Engineer: An arginine on a loop of cytidine deaminase marks the site our antibody Fv faces.

The target sequence is: MSMKPEVQAQLIRAARAVRRHAYAPYSRYPVGAALLTRSGKIYTGVNVENAAFPSGMCAERVAVFKAVSDGERAFEAIVVVTENGGAPCGACRQVLAEFGTDLEVVVADASGAVVLETTLAELLPASFGPQSLPGAEEA

The starting design is: VH: QVQLVQSGAEVKKPGASVKVSCKAFGYTFTKYYMHWVRQAPGQGLEWVGWIIINLDLKRYAQKFQGRVTMTRDTSISTAYMELSRLRSDDTAVYYCARSDYDRGDGLDSWGQGTMVTVSS VL: DIQMTQSPSSVSASVGDRVTIACQASQYINGFLNWYQQRPGKAPQLLIYKASNLQSGVPSRFSGSGSGTDFTLTINSLQPEDFATYYCQQTFSAPKTFGGGTKLEIK

Structure prediction before any mutation:
């Protein structure tokens, strides 16, 4: 484990706190995220759903977009809090991977208990291959 | 002027530990990341791990996990690498080198290297 | 782990020649590719960062190109001081792996 326990607890607390602001009327599955930059800043996000599902936005991407909008592109860790500890979706993994795959990923349930502690590289398919790259999705 | 100065050469027996120091000069130590890279005689470069100085956060290559510890003391601008349970194939020159993200984590300043020889 | 394959492993060339060195990543690395020069008995020195950006103080005869998984270092008009070993390195994902090196020797 490279992240200090007190930092991990801080991120979990931040993700849990922001999660109450999620807009998830369709799935009823609120998600909170807390992203730690290498400069030490923390950016939070919540999922924002839409009746046209493709127009929705996951918590992880909200956190990333806020960080990038603030000039931060070097990421160290992300904590995701869900009801039952569900892992980030494929689209969120792809957005995060744009900045490198060193990123630590911690998933916790609603009580704050850690369910998964891994890296973005490990969450990607064993071959970070054709499905993951531009042009790899030719029919 | 940026400079990284490492501790002197070490000769160790198998099973021992070594701790190499890397003192930084000429820049704000906490604004950069420190990597450790080794090179066995006549061989290429091998990444050992890194430490994000301001956060005290570390990542190690899998083959060193459980045997390497990277630390730093920001009051004296010094990074350390300790490698335990040494074996003969750990014989190498160990370099510290700094990076930052905006330059693609390119290692833009290197220490002079520390030769660690492991022999019985 | 992302494996970096350099080719050729060695090349002989004359002063004034143009030399290219290839580096291939085993998976997509989004331009997180750096090039180093190492002279015998010395620490490596950064030449190129993020695939194509010239490090400060490096002569303009050095250039880098490529994207995705395939990258090239080019040295135009070799000088005597350019005979050294060259390494690529990806920094997209830990471990931050190096290529096996390319030794450039005087013909």
């Amino acid at each position: 484990m490279s992240m200090k326990p007190e930092v991990q607890a801080q991120l979990i607390r931040a993700a849990r706190a922001v999660r109450r602001h999620a807009y998830a009327p369709y799935s009823r599955y609120p998600v909170g995220a807390a992203l730690l930059t290498r400069s030490g800043k923390i950016y939070t996000g919540v999922n924002v759903e839409n009746a046209a599902f493709p127009s929705g936005m996951c918590a992880e991407r909200v956190a990333v977009f806020k960080a990038v909008s603030d000039g931060e592109r070097a990421f160290e860790a992300i904590v995701v809090v869900t009801e039952n500890g569900g892992a980030p979706c494929g689209a969120c993994r792809q957005v995060l991977a744009e900045f490198g795959t060193d990123l630590e990923v911690v998933v916790a349930d609603a009580s704050g208990a850690v369910v998964l502690e891994t890296t973005l590289a490990e969450l990607l398919p064993a071959s970070f291959g054709p499905q993951s790259l531009p042009g790899a999705e030719e029919a | 002027q940026v400079q990284l100065v490492q501790s002197g050469a070490e000769v160790k027996k198998p099973g021992a530990s070594v701790k190499v120091s890397c003192k930084a000069f000429g820049y704000t130590f906490t604004k950069y990341y420190m990597h450790w890279v080794r090179q066995a005689p006549g061989q290429g470069l091998e990444w050992v791990g890194w430490i994000i100085i301001n956060l005290d956060l570390k990542r190690y290559a899998q083959k060193f996990q459980g045997r390497v510890t990277m630390t730093r003391d920001t009051s004296i601008s010094t990074a350390y690498m300790e490698l335990s349970r040494l074996r003969s194939d750990d014989t190498a020159v160990y370099y510290c080198a700094r990076s930052d993200y905006d330059r693609g984590d390119g290692l833009d300043s290197w220490g002079q290297g520390t030769m660690v020889t492991v022999s019985s | 782990d992302i494996q970096m394959t350099q080719s050729p492993s060695s090349v002989s060339a004359s002063v004034g020649d143009r030399v290219t060195i290839a580096c291939q990543a085993s998976q997509y690395i989004n331009g997180f590719l750096n090039w180093y020069q190492q002279r015998p008995g010395k620490a490596p020195q950064l030449l190129i960062y993020k695939a194509s950006n010239l490090q400060s103080g490096v002569p303009s005869r050095f250039s880098g190109s490529g994207s995705g998984t395939d990258f090239t270092l080019t040295i135009n008009s070799l000088q005597p001081e350019d005979f050294a070993t060259y390494y690529c390195q990806q920094t997209f994902s830990a471990p931050k792996t190096f290529g096996g090196g390319t030794k450039l020797e005087i013909k």

How do they meet?

Analyst: All structures and binding outcomes here are computed predictions, not measurements. Numbering runs sequentially along each chain, and antibody residues carry a VH or VL label. The arginine is target Arg38, surrounded by VH Tyr33, Trp50, Ile52 and Leu55. VH CDR3 reaches target Arg73, Ala74 and Phe99, while VL CDR3 lies along the target from Ala97 to Asp102.

Engineer: What happens to binding if we go with VL F92G?

Analyst: It is predicted to get far weaker, so the starting design remains the current lead. VL Phe92 rests against target Ala97, Gly100, Thr101 and Phe128, and its backbone hydrogen-bonds to that of Thr101. With glycine, the antibody cannot be placed reliably. Removing the ring probably costs that packing and loosens the loop.

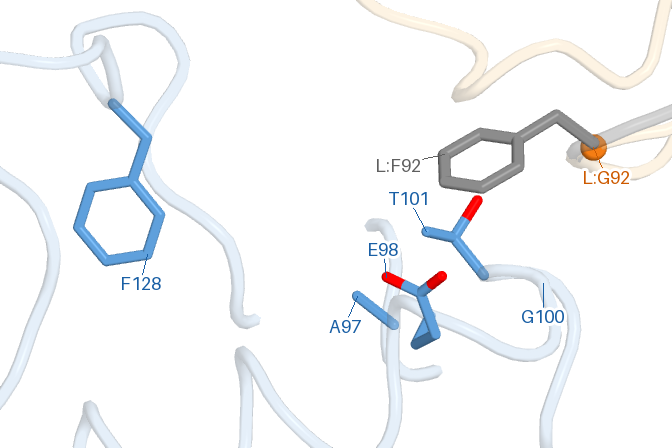
VL F92G beside target Ala97, Gly100, Thr101 and Phe128, with the old side chain gray, the new residue orange and the target's residues blue. These views use one predicted model apiece and draw its polar contacts as dashes; the description keeps to bonds found in a majority of the models.

Engineer: Describe how the VL F92Y variant binds compared with the current lead.

Analyst: It is predicted to bind more tightly, and becomes the current lead. The ring gives up target Phe128 but keeps its other contacts and adds a hydrogen bond to the backbone of target Ala97. Carbonyls near the end of a helix often lack partners, which may be why a hydroxyl suits this spot.

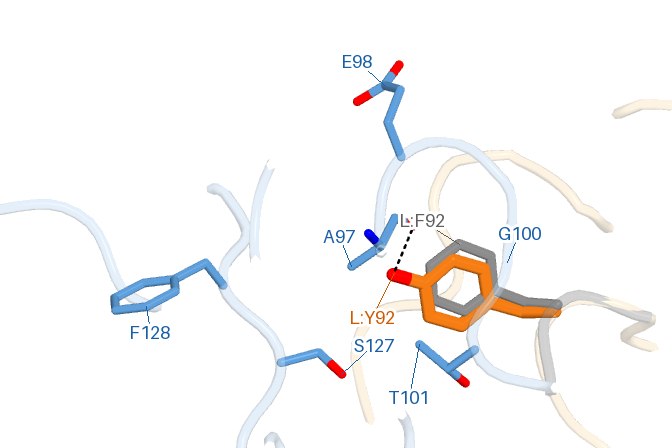
VL F92Y with target Ala97, Gly100, Thr101 and Phe128.

Engineer: Say whether VH D102Y raises binding.

Analyst: It doesn't; predicted binding falls, and the aspartate stays. VH Asp102 forms a salt bridge with target Arg73. Tyrosine instead leans on that arginine and hydrogen-bonds to the backbone of target Gly71 and Arg73, while neighbouring VH Tyr101 loses its packing against target Phe99. The new contacts apparently do not repay those losses.

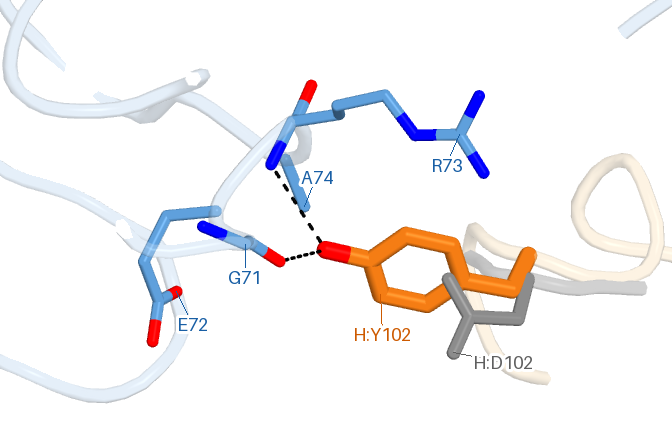
VH D102Y with target Gly71, Glu72, Arg73 and Ala74.

Engineer: Does VL A94Y reduce affinity for the target?

Analyst: No, it raises the predicted affinity and joins the current lead. The alanine's backbone hydrogen bond to target Asp102 gives way to tyrosine packing against that residue. VL Tyr92 gains a bond to the backbone of target Asp102, while VH Arg59 loses one. The broader surface seems to outweigh a drawback: VH Asp105 now sits near the like charge of target Asp102.

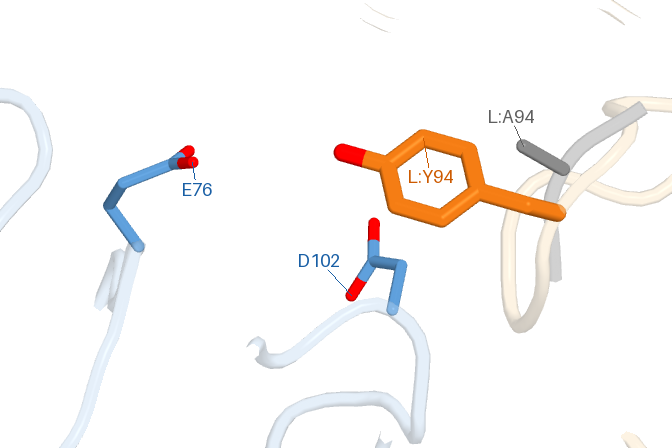
VL A94Y with target Glu76 and Asp102.

Engineer: What happens if we go with VH N54K and VH L57I together?

Analyst: Predicted binding improves, and both mutations are carried forward. VH Asn54 hydrogen-bonds to the backbone of target Arg38 and Ser39, whereas lysine simply lies against Ser39. VH Ile57 keeps the leucine's contact with target Glu76 and trades target Met3 for Ser2. Target Arg38 loses its salt bridge to VH Asp105, but gains a hydrogen bond with VL Tyr94 and is no longer near the positive VL Lys96, which now packs against target Asp102. That rearrangement may help, but neither mutation can be credited alone.

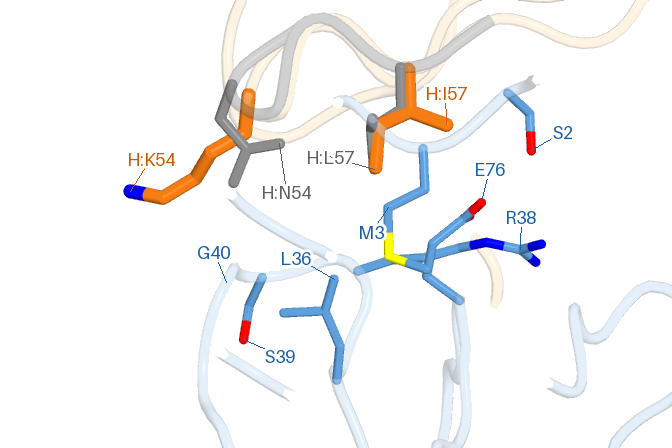
VH N54K and L57I with target Ser2, Met3, Arg38, Ser39 and Glu76.

Engineer: How does the VL S93T variant compare with the current lead?

Analyst: It is expected to bind about as well, so serine stays. Both residues hydrogen-bond to target Thr101. Threonine adds packing there, but VL Tyr92 loses a backbone hydrogen bond to the same residue and VL Lys96 stops packing against target Asp102. These changes plausibly cancel.

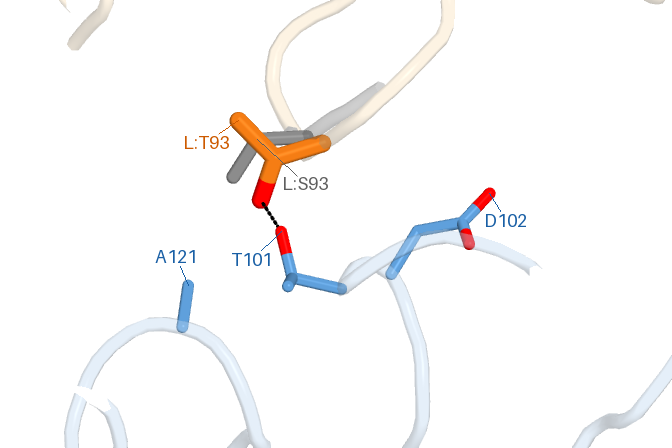
VL S93T with target Thr101, Asp102 and Ala121.

Engineer: Say whether VH Y101F with VL Y94S raises binding.

Analyst: It doesn't; the pair lowers predicted binding and is dropped. VH Phe101 still touches target Arg73, Ala74 and Phe99, but has no hydroxyl to bond to the Phe99 backbone. VL Ser94 hydrogen-bonds to target Asp102, giving up the tyrosine's packing there and its bond to target Arg38. Either mutation, or both, could be responsible.

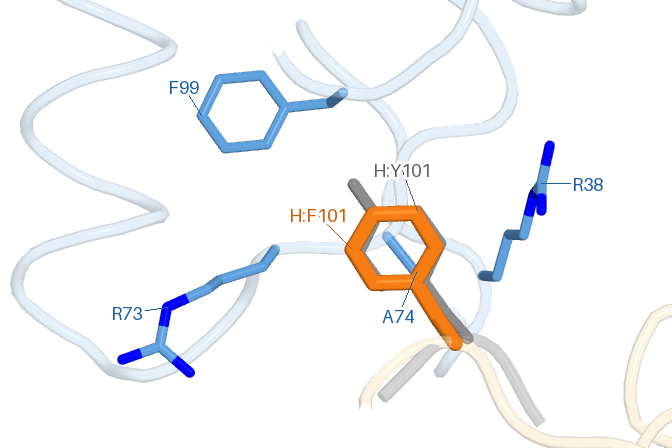
VH Y101F with target Arg38, Arg73, Ala74 and Phe99.

Engineer: Do VL Y28L and VL Y92V together reduce affinity?

Analyst: Yes, predicted affinity drops sharply, and the current lead stands. VL Tyr28 has no consistent partner, while leucine reaches target Phe128. VL Val92 keeps its backbone bonds and touches target Gly100, but loses the packing against target Ala97 and Thr101 and the hydrogen bond to Ala97. Given the glycine result, the missing VL Tyr92 ring is the likelier cause, though this variant does not isolate it.

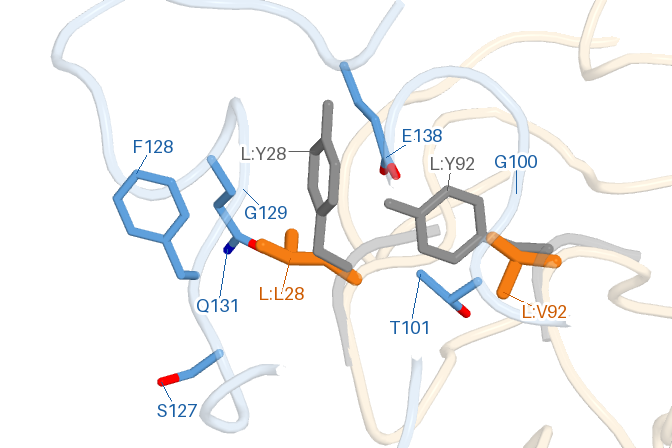
VL Y28L and Y92V with target Gly100, Thr101 and Phe128.

Engineer: What happens to binding with VL K96S?

Analyst: It gets much weaker in the prediction, so lysine stays. VL Lys96 lies against target Asp102 and forms a salt bridge with it. The serine variant yields no trustworthy arrangement, so its contacts are unknown. A short, neutral side chain presumably leaves that aspartate without a countercharge, close to the acidic VH Asp105.

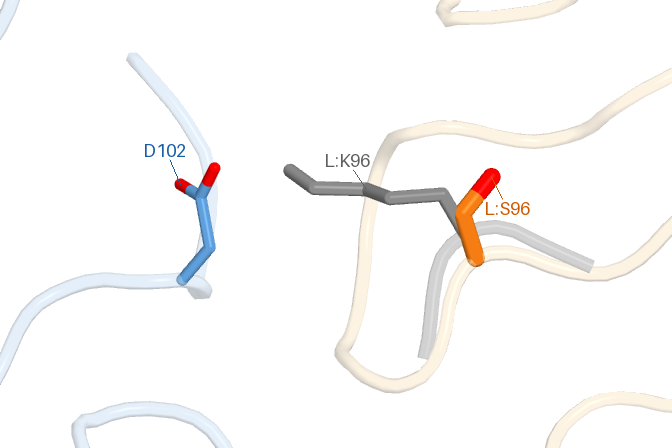
VL K96S, laid onto the earlier design's pose, with target Asp102.

Engineer: Describe how the VH L55F variant binds relative to the current lead.

Analyst: It is predicted to bind far more weakly and is set aside. VH Leu55 fits against target Leu36 and Arg38. With phenylalanine, the antibody's position is too uncertain to read contacts from. The rigid ring may be too bulky for the space.

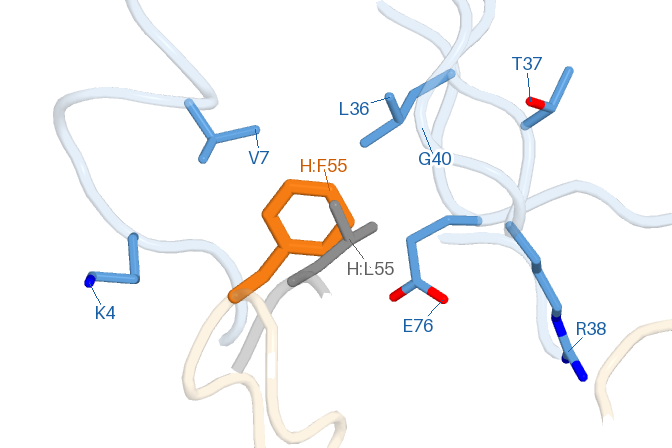
VH L55F with target Leu36, Thr37, Arg38 and Gly40.

Engineer: Say whether VH Y33L raises binding.

Analyst: It doesn't; computed binding weakens, and tyrosine is retained. VH Tyr33 presses against target Arg38, which leucine only grazes. VH Tyr101 also loses its packing against target Arg73 and Ala74, although VH CDR2 picks up some contacts. A flat ring probably supports the arginine better than a branched chain does.

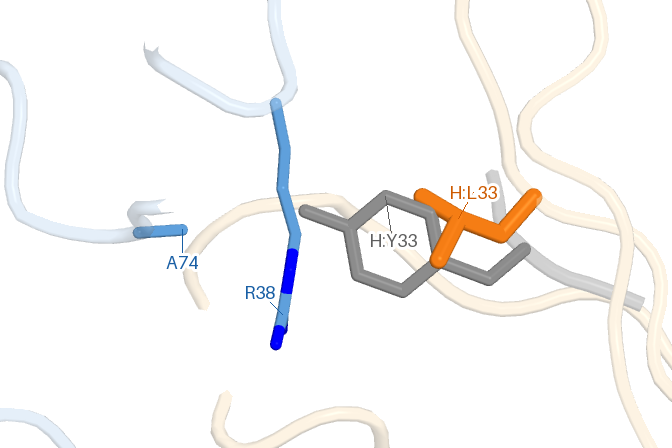
VH Y33L with target Arg38 and Ala74.

Engineer: Does VH Y33V combined with VL F32Y reduce affinity?

Analyst: Yes, modelled affinity falls, and neither is kept. VL Tyr32 preserves the contact with target Phe99 and adds a hydrogen bond to the backbone of target Glu98. VH Val33 still meets target Arg38, so the direct contacts do not explain the decline. VH Tyr101 again loses target Arg73 and Ala74, hinting that VH Tyr33 helps position it, but the two mutations' effects cannot be separated.

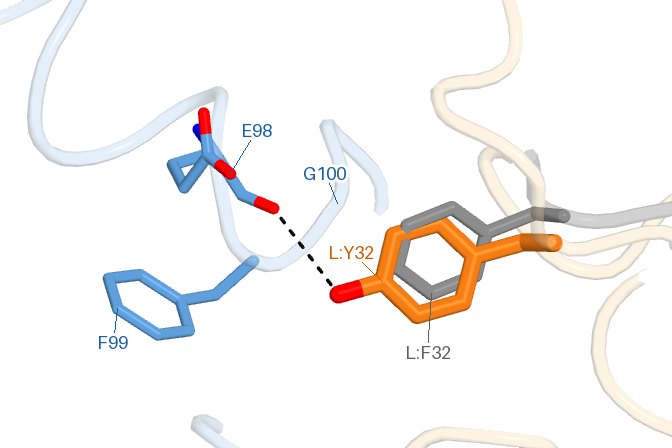
VL F32Y with target Glu98, Phe99 and Gly100.

Engineer: What happens if we go with VH I52A?

Analyst: Predicted binding gets far weaker, so isoleucine stays. VH Ile52 sits against target Arg38, whereas alanine merely brushes target Glu76. VH Trp50 loses its contact with the arginine too. Shortening this side chain seems to undo the enclosure around target Arg38, even though VH Tyr101 now touches it.

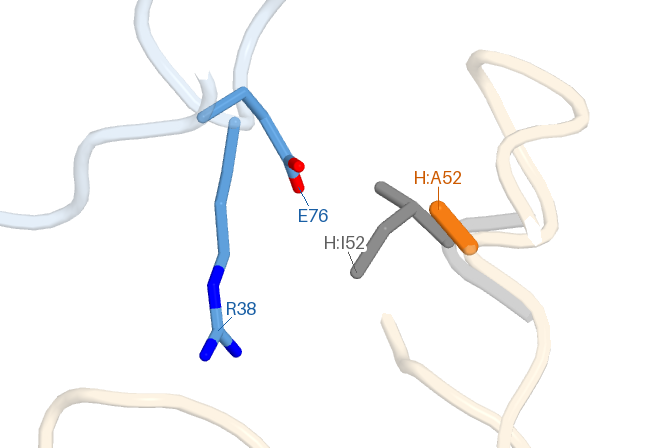
VH I52A with target Arg38 and Glu76.

Engineer: How does the VH L55V variant bind compared with the current lead?

Analyst: More weakly, by prediction, leaving the current lead unchanged. Valine only skims target Thr37 through Gly40, in place of the leucine's packing against Leu36 and Arg38. Target Arg38 regains its salt bridge with VH Asp105, but loses its bond to VL Tyr94 and is again near VL Lys96. Valine appears too short where phenylalanine appears too large.

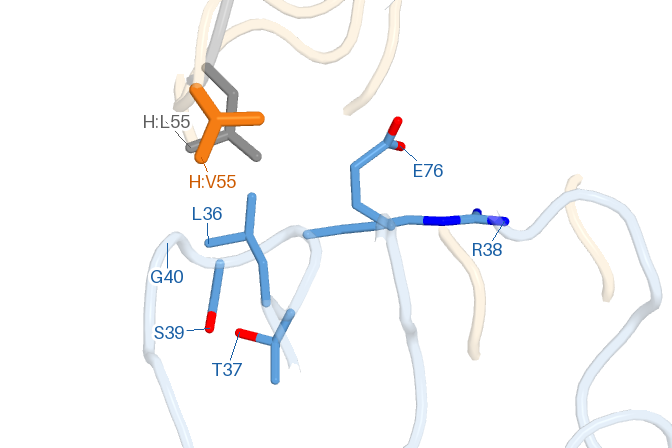
VH L55V with target Leu36, Thr37, Arg38, Ser39 and Gly40.

Engineer: Which design ranks best overall?

Analyst: The one carrying VL F92Y, VL A94Y, VH N54K and VH L57I. It is predicted to bind far better than the start, with a confidently modelled interface.

Its sequence is: VH: QVQLVQSGAEVKKPGASVKVSCKAFGYTFTKYYMHWVRQAPGQGLEWVGWIIIKLDIKRYAQKFQGRVTMTRDTSISTAYMELSRLRSDDTAVYYCARSDYDRGDGLDSWGQGTMVTVSS VL: DIQMTQSPSSVSASVGDRVTIACQASQYINGFLNWYQQRPGKAPQLLIYKASNLQSGVPSRFSGSGSGTDFTLTINSLQPEDFATYYCQQTYSYPKTFGGGTKLEIK

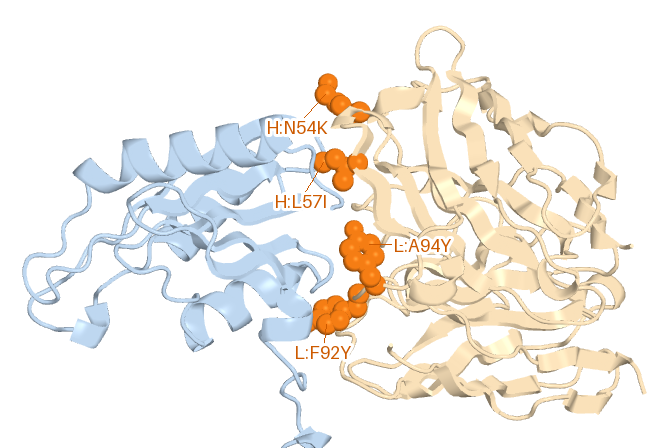
The whole final complex, with the target pale blue, the antibody pale orange and the side chains that differ from the start as orange spheres.

Engineer: What does this target want from a binder?

Analyst: The predictions favor a snug enclosure for target Arg38: a ring at VH 33, isoleucine at VH 52 and leucine at VH 55, with VH Lys54 and Ile57 supported only as a pair. Along target Ala97 to Asp102, they favor tyrosines at VL 92 and 94, which both pack and hydrogen-bond. They also favor opposite charges, with VL Lys96 facing target Asp102 and VH Asp102 facing target Arg73. VL 93 accepts serine or threonine, and tyrosine at VH 101 looks prudent, though it is never varied alone. They argue against shrinking the side chains around target Arg38, putting a bulky ring at VH 55, removing the ring at VL 92, or giving up either of those two charges.